# Nanobody design against archaeal ribonuclease P protein component 1

The target is ribonuclease P protein component 1, from Archaea: MTWVNIIGKEARIIESSNPNMVGIQGRIIDETKKTLIIMGRKKLVIPKDTVNLMIDGRIFYGRELLGRPVERISRGDRR

The starting nanobody, numbered sequentially along its chain: DVQLVESGGGLVQPGGSLRLSCAASESISSLRIIAWYRQGPGEQRELVAVIARSGLIEYADSVKGRFTISRDNAKNMVYLLMSNLRPEDTAVYYCNRGQDGPWGQGTQVTVSS

Backbone model:
Amino acid sequence: MTWVNIIGKEARIIESSNPNMVGIQGRIIDETKKTLIIMGRKKLVIPKDTVNLMIDGRIFYGRELLGRPVERISRGDRR
Amino acid sequence: DVQLVESGGGLVQPGGSLRLSCAASESISSLRIIAWYRQGPGEQRELVAVIARSGLIEYADSVKGRFTISRDNAKNMVYLLMSNLRPEDTAVYYCNRGQDGPWGQGTQVTVSS
């Protein structure tokens, strides 16, 4: 399964074009086409294409999460 | 596409140490993420350690305190120093850019008395 539901999962930002975001951890509570909404100590709106994340022991390039979940599923099965 | 080649595996006794190497075909200073994974017999591949260009490092809980990931940008190398090895660390170890493939041949680590 190439698409994984990420809402509700804990995430850590492991790399970012904004160095202040590196190391931030929180629960992904929502997303838009281009952003993740992460609740840590406070609510953060994170542009998907600026970060790499660790979610549930897996690494994601944020640009791979562009689009809403339905759009990612429609793009087909990716390994 | 960057090629990453694993080496340094072998047979080692419990409690022993090995250092794995990940040699890159291009400069690693431009790669945002380099990570080590492993796949044991009959198991799914799992993340072991990750090092970001920023210097941030994360480890799987099962290896924390025993394994050390590092990078040498001048030599285009990423290393995984494994200490206090256990039989459950037996696996083929892979390095890549934190993506789900493509995977190299990997390097076999066998911890057995």
């Amino acid at each position: 399964m190439t698409w994984v539901n990420i809402i509700g999962k804990e995430a850590r930002i492991i790399e970012s074009s904004n160095p202040n975001m590196v190391g931030i951890q929180g629960r992904i509570i929502d997303e838009t086409k281009k952003t993740l909404i992460i609740m840590g100590r406070k609510k953060l709106v994170i542009p998907k294409d600026t970060v790499n994340l660790m979610i549930d022991g897996r690494i994601f390039y944020g640009r791979e999460l562009l689009g809403r979940p339905v759009e990612r599923i429609s793009r087909g099965d990716r390994r | 596409d960057v090629q990453l080649v694993e080496s340094g595996g072998g047979l080692v006794q419990p409690g022993g140490s090995l250092r794995l190497s990940c040699a890159a075909s291009e400069s690693i200073s431009s790669l945002r993420i380099i990570a080590w994974y492993r796949q044991g017999p009959g198991e799914q591949r799992e993340l072991v350690a990750v090092i970001a260009r920023s210097g941030l490092i994360e480890y799987a809980d099962s290896v924390k305190g025993r394994f050390t990931i590092s990078r040498d940008n001048a030599k285009n190398m990423v290393y995984l120093l494994m200490s206090n090895l256990r039989p459950e660390d037996t696996a083929v170890y892979y390095c890549n850019r934190g993506q789900d493939g493509p995977w190299g041949q990997g390097t076999q680590v066998t911890v057995s008395s």

All structures and outcomes here are computed predictions, and none has been confirmed by experiment.

## CDR2 and the target's Arg12 to Glu15 strand

The first variant puts serine in place of Arg53 and tyrosine in place of Leu56, both in the binder's CDR2. It comes out ahead in the prediction and becomes the running best. Position 53 trades a salt bridge with the target's Glu15 for backbone and side-chain hydrogen bonds to the same residue. Tyr56 keeps leucine's packing on the target's Ile14 and Val22 and also reaches Arg12. This comparison cannot divide the credit between the changes.

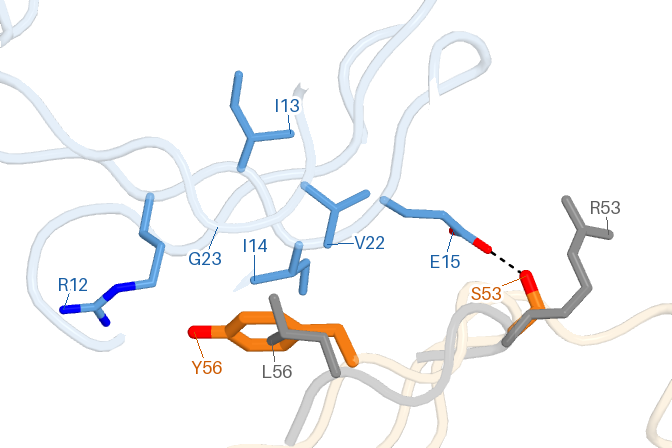
Tyrosine in place of Leu56 and serine in place of Arg53 near the target's Arg12, Ile14, Glu15 and Val22, with old side chains gray, new ones orange and target residues blue. Here and below, any dashes link polar atoms that lie close in one sampled model; the text goes by what most predictions agree on, which may be fewer bonds.

Next come lysine in place of Arg32 (CDR1), tyrosine in place of Ser53 and leucine in place of Gly98 (CDR3). The variant scores far below the running best and is dropped. It has no reliable predicted placement on the target. Arg32 and Ser53 both engaged the target's Glu15, and Gly98 grazed Ile59. Added bulk may crowd these sites, but no single change can be blamed.

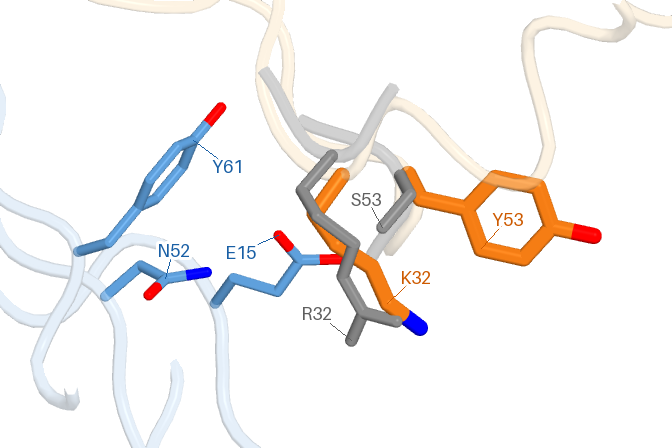
Lysine in place of Arg32 and tyrosine in place of Ser53, with the target's Glu15, Asn52 and Tyr61.

With leucine in place of Tyr56, the design falls behind, so tyrosine stays. Leucine still covers the target's Ile14 and Val22 but misses Arg12. This reversal isolates tyrosine's benefit, which plausibly comes from a broad ring lying against arginine's long side chain.

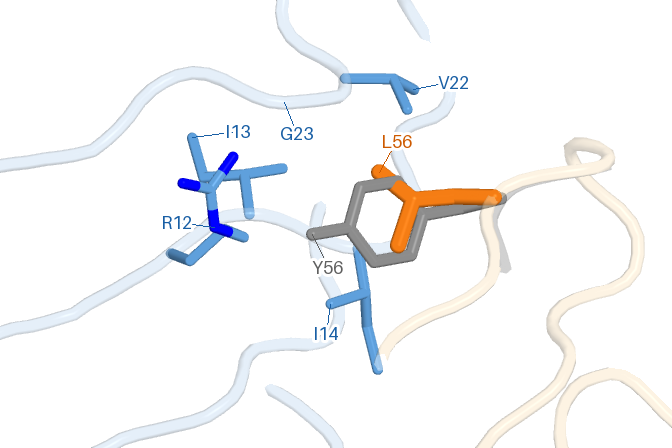
Leucine in place of Tyr56, with the target's Arg12, Ile14 and Val22.

Histidine in place of Tyr56 also scores below the running best. It too reaches the target's Ile14 and Val22 without Arg12, and the binder's Ser54 loses its contacts with Ile14 and Glu15. A smaller, more polar ring seems insufficient to span this patch.

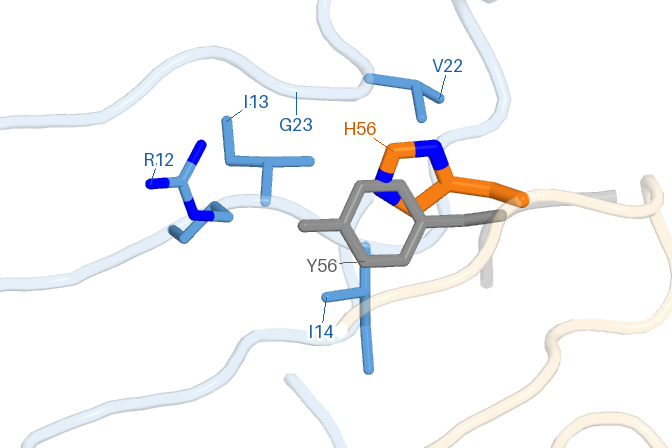
Histidine in place of Tyr56, with the target's Arg12, Ile14 and Val22.

## CDR1 and the surface around the target's Ile59

A variant with histidine in place of Ile33, in CDR1, comes out far behind in the prediction. Isoleucine nestles against the target's Ile14, Asn52, Ile59 and Tyr61, whereas the variant finds no dependable binding position. In this version of the binder, a polar ring may fit poorly on that largely hydrophobic surface.

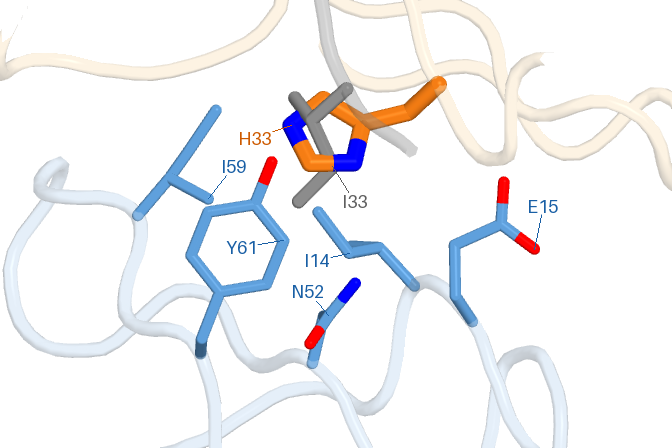
Histidine in place of Ile33, with the target's Ile14, Asn52, Ile59 and Tyr61.

Valine in place of Ile33 scores below the running best. It retains packing on the target's Ile14, Ile59 and Tyr61 and adds a backbone hydrogen bond to Tyr61, but no longer touches Asn52. Being one carbon shorter, it probably fills the site less well.

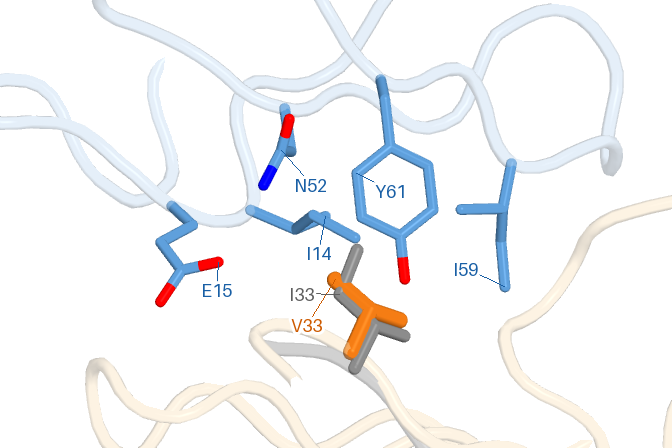
Valine in place of Ile33, with the target's Ile14, Asn52, Ile59 and Tyr61.

Phenylalanine in place of Ile33, paired with isoleucine in place of Gly98, lands far behind. No trustworthy arrangement of the complex emerges. Both positions border the target's Ile59, so either larger side chain could be in the way. Ile33 and Gly98 remain.

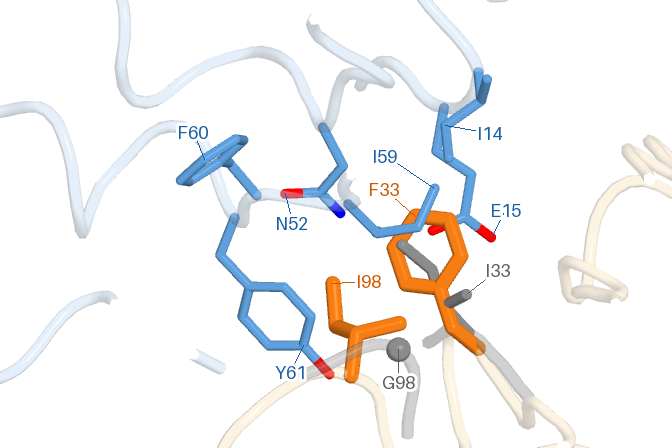
Phenylalanine in place of Ile33 and isoleucine in place of Gly98, with the target's Ile14, Ile59 and Tyr61.

## The CDR1 and CDR2 rim

The next variant has glycine in place of Ser30, lysine in place of Arg32 and valine in place of Glu58. It scores above the running best, and all three changes carry forward. Position 30 has no stable contact before or after. Lys32 rests against the target's Glu15 without arginine's salt bridge. Val58, in CDR2, gives up a salt bridge with the target's Arg12 and packs against Met54, while the binder's Tyr56 gains contact with Gly23. Hydrophobic packing may outweigh exposed charge pairs here, though the changes are not tested separately.

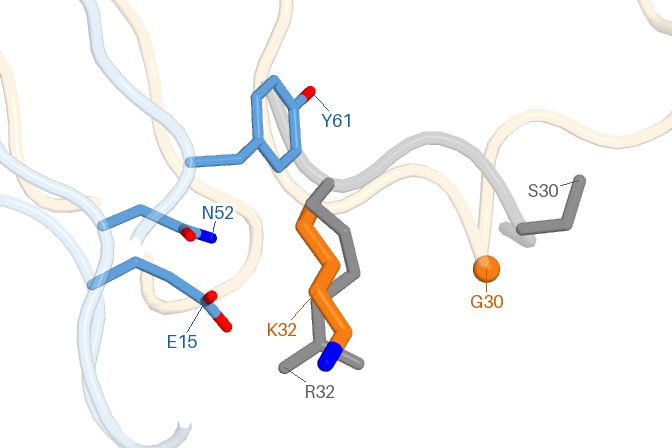
Lysine in place of Arg32 and glycine in place of Ser30, with the target's Glu15, Asn52 and Tyr61.

Combining leucine in place of Ile33, histidine in place of Ser54 and phenylalanine in place of Tyr56 leaves the design behind in the prediction. Leu33 loses the target's Ile59, and His54 only brushes Glu15, much as serine brushed Ile14. Phe56 preserves the ring's packing but lacks the hydroxyl that hydrogen-bonds to Arg12 in this model of the running best. Either lost contact could matter, and none of the changes is kept.

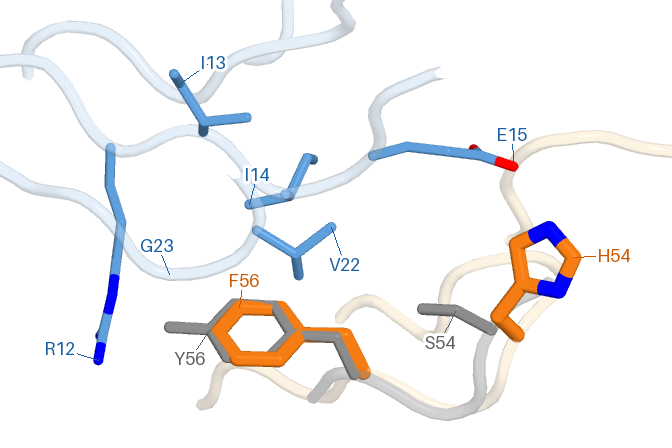
Phenylalanine in place of Tyr56 and histidine in place of Ser54, with the target's Arg12, Ile14, Glu15 and Val22.

## CDR3 and the target's Arg58 to Tyr61 strand

Serine in place of Gly98 comes out ahead and joins the running best. Where glycine only skimmed the target's Ile59, serine packs against it. The binder's Gln99 shifts from Tyr61 to Arg58 and hydrogen-bonds to the backbone of Ile59, while the binder's Ile33 gains a backbone hydrogen bond to Tyr61. A small side chain apparently fills a gap and settles CDR3 along this strand.

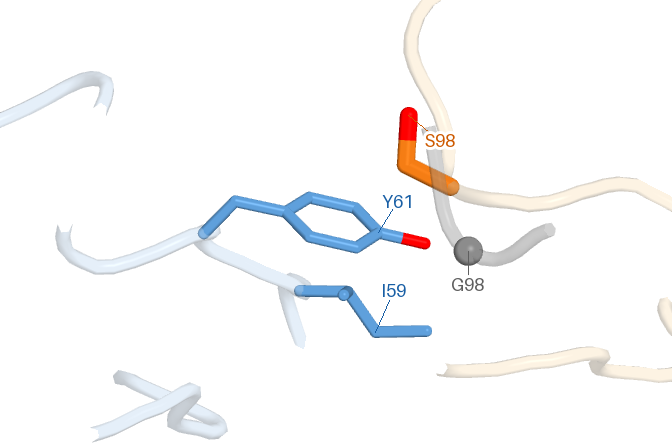
Serine in place of Gly98, with the target's Ile59 and Tyr61.

With leucine in place of Ile33, threonine in place of Arg97 and glycine in place of Asp100, the variant scores far below the running best. Thr97 keeps the backbone hydrogen bond to the target's Tyr61, which needs no particular side chain. However, Leu33 again misses Ile59, Gly100 forfeits aspartate's salt bridge with Arg58, and the binder's Gln99 loses contacts with both. A weaker predicted hold on this strand is a likely explanation, and the variant is set aside.

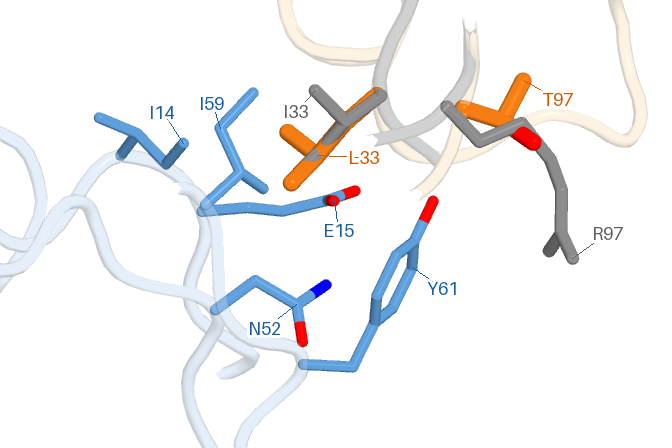
Leucine in place of Ile33 and threonine in place of Arg97, with the target's Ile14, Ile59 and Tyr61.

## Around the three binding loops

Isoleucine in place of Leu31, histidine in place of Ile33 and threonine in place of Ile57 together score about level with the running best, which stays unchanged. Positions 31 and 57 make no lasting contact in either form. His33 loses the target's Ile59 and the backbone bond to Tyr61, but hydrogen-bonds to Asn52 and, through backbone, to Glu15. These polar contacts may compensate. Histidine fared much worse earlier, so its effect evidently depends on the surrounding binder residues.

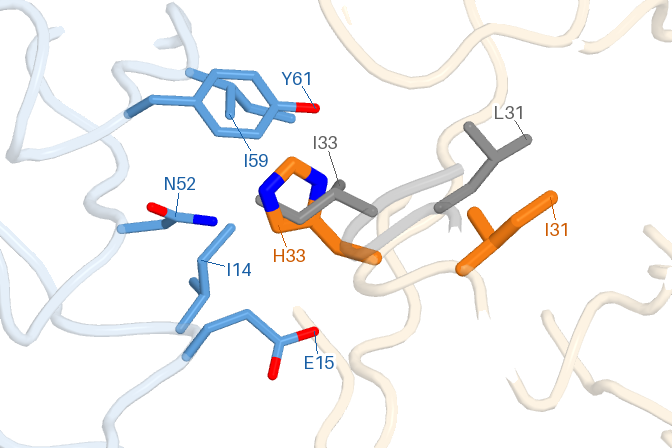
Histidine in place of Ile33 and isoleucine in place of Leu31, with the target's Glu15, Asn52 and Ile59.

Alone, threonine in place of Ile57 comes out roughly even and is not adopted. Neither side chain engages the target consistently, although this position lies between the binder's Tyr56 and Val58, which both do.

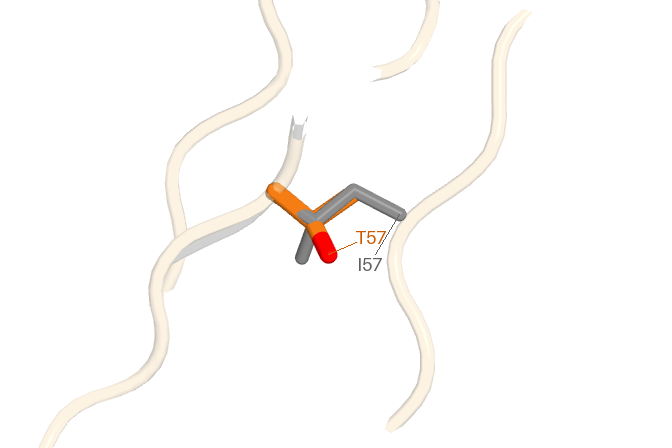
Threonine in place of Ile57, with no target residue close enough to be drawn.

Leucine in place of Ile28 likewise ties, more or less, and Ile28 stays. This CDR1 position has no persistent target contact, so exchanging similar hydrophobic side chains probably alters little.

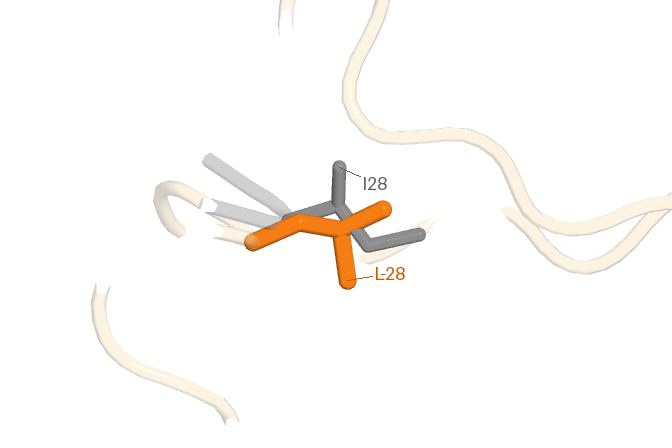
Leucine in place of Ile28, with no target residue near enough to show.

Another variant carries valine in place of Ile33, tryptophan in place of Ser54 and threonine in place of Asp100. It falls far behind and is discarded, with no convincing placement on the target. Valine already did poorly alone, tryptophan may crowd the target's Ile14 and Glu15, which serine only grazed, and threonine cannot form the salt bridge with Arg58. Their separate effects are unknown.

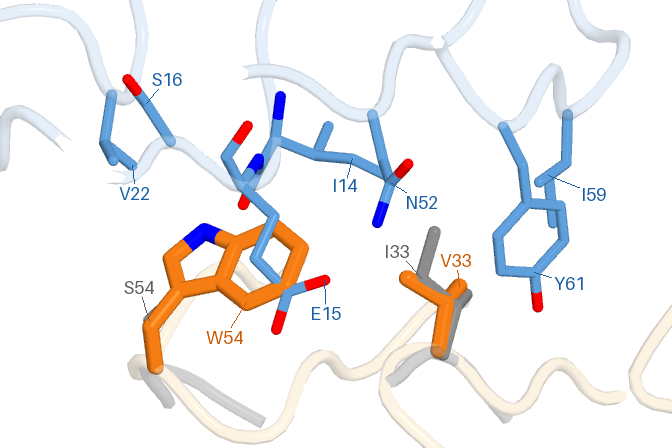
Valine in place of Ile33 and tryptophan in place of Ser54, laid onto the earlier design's pose, with the target's Ile14, Glu15 and Ile59.

Arginine in place of Lys32, together with alanine in place of Gly101, scores below the running best and is not retained. Arg32 leans on the target's Tyr61, where lysine met Glu15. The binder's Ile33 loses its packing on Tyr61, and its Gln99 lets go of Ile59. Position 101 has no regular contact either way, but alanine could stiffen CDR3, so the cause remains open.

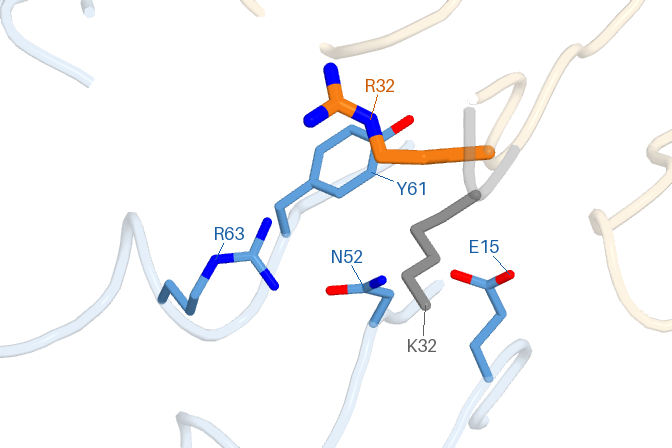
Arginine in place of Lys32, with the target's Glu15, Asn52 and Tyr61.

## The complete interface

The best design overall carries Gly30, Lys32, Ser53, Tyr56, Val58 and Ser98. It scores far above the starting nanobody, and its predicted interface is moderately confident.

Its sequence is: DVQLVESGGGLVQPGGSLRLSCAASESISGLKIIAWYRQGPGEQRELVAVIASSGYIVYADSVKGRFTISRDNAKNMVYLLMSNLRPEDTAVYYCNRSQDGPWGQGTQVTVSS

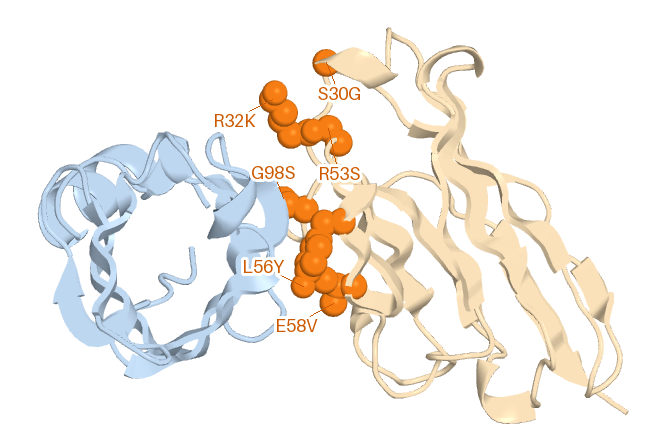
The whole final complex, with the target pale blue, the binder pale orange and side chains that differ from the start as orange spheres.

The predictions favor a binder that covers the target's hydrophobic Ile14, Val22, Met54 and Ile59 and makes polar contacts around them. Binder position 56 does best with tyrosine, broad enough to reach the target's Arg12. Position 33 favors isoleucine, spanning the target's Ile14, Asn52, Ile59 and Tyr61, though histidine is tolerated in one setting. At position 98, serine is preferred to glycine against the target's Ile59.

With less direct support, the predictions favor binder Ser53 and Lys32 at the target's Glu15, binder Val58 alongside framework Leu47 on the target's Met54, and binder Gln99 and Asp100 at the target's Arg58.

The changes to avoid are smaller side chains at binder positions 33 and 56. Bulky residues at 53, 54 or 98 and removal of the charge at 100 also look unfavorable, although these appear only in combinations. The changes tried at 28 and 57, which make no steady contact, offer no predicted gain.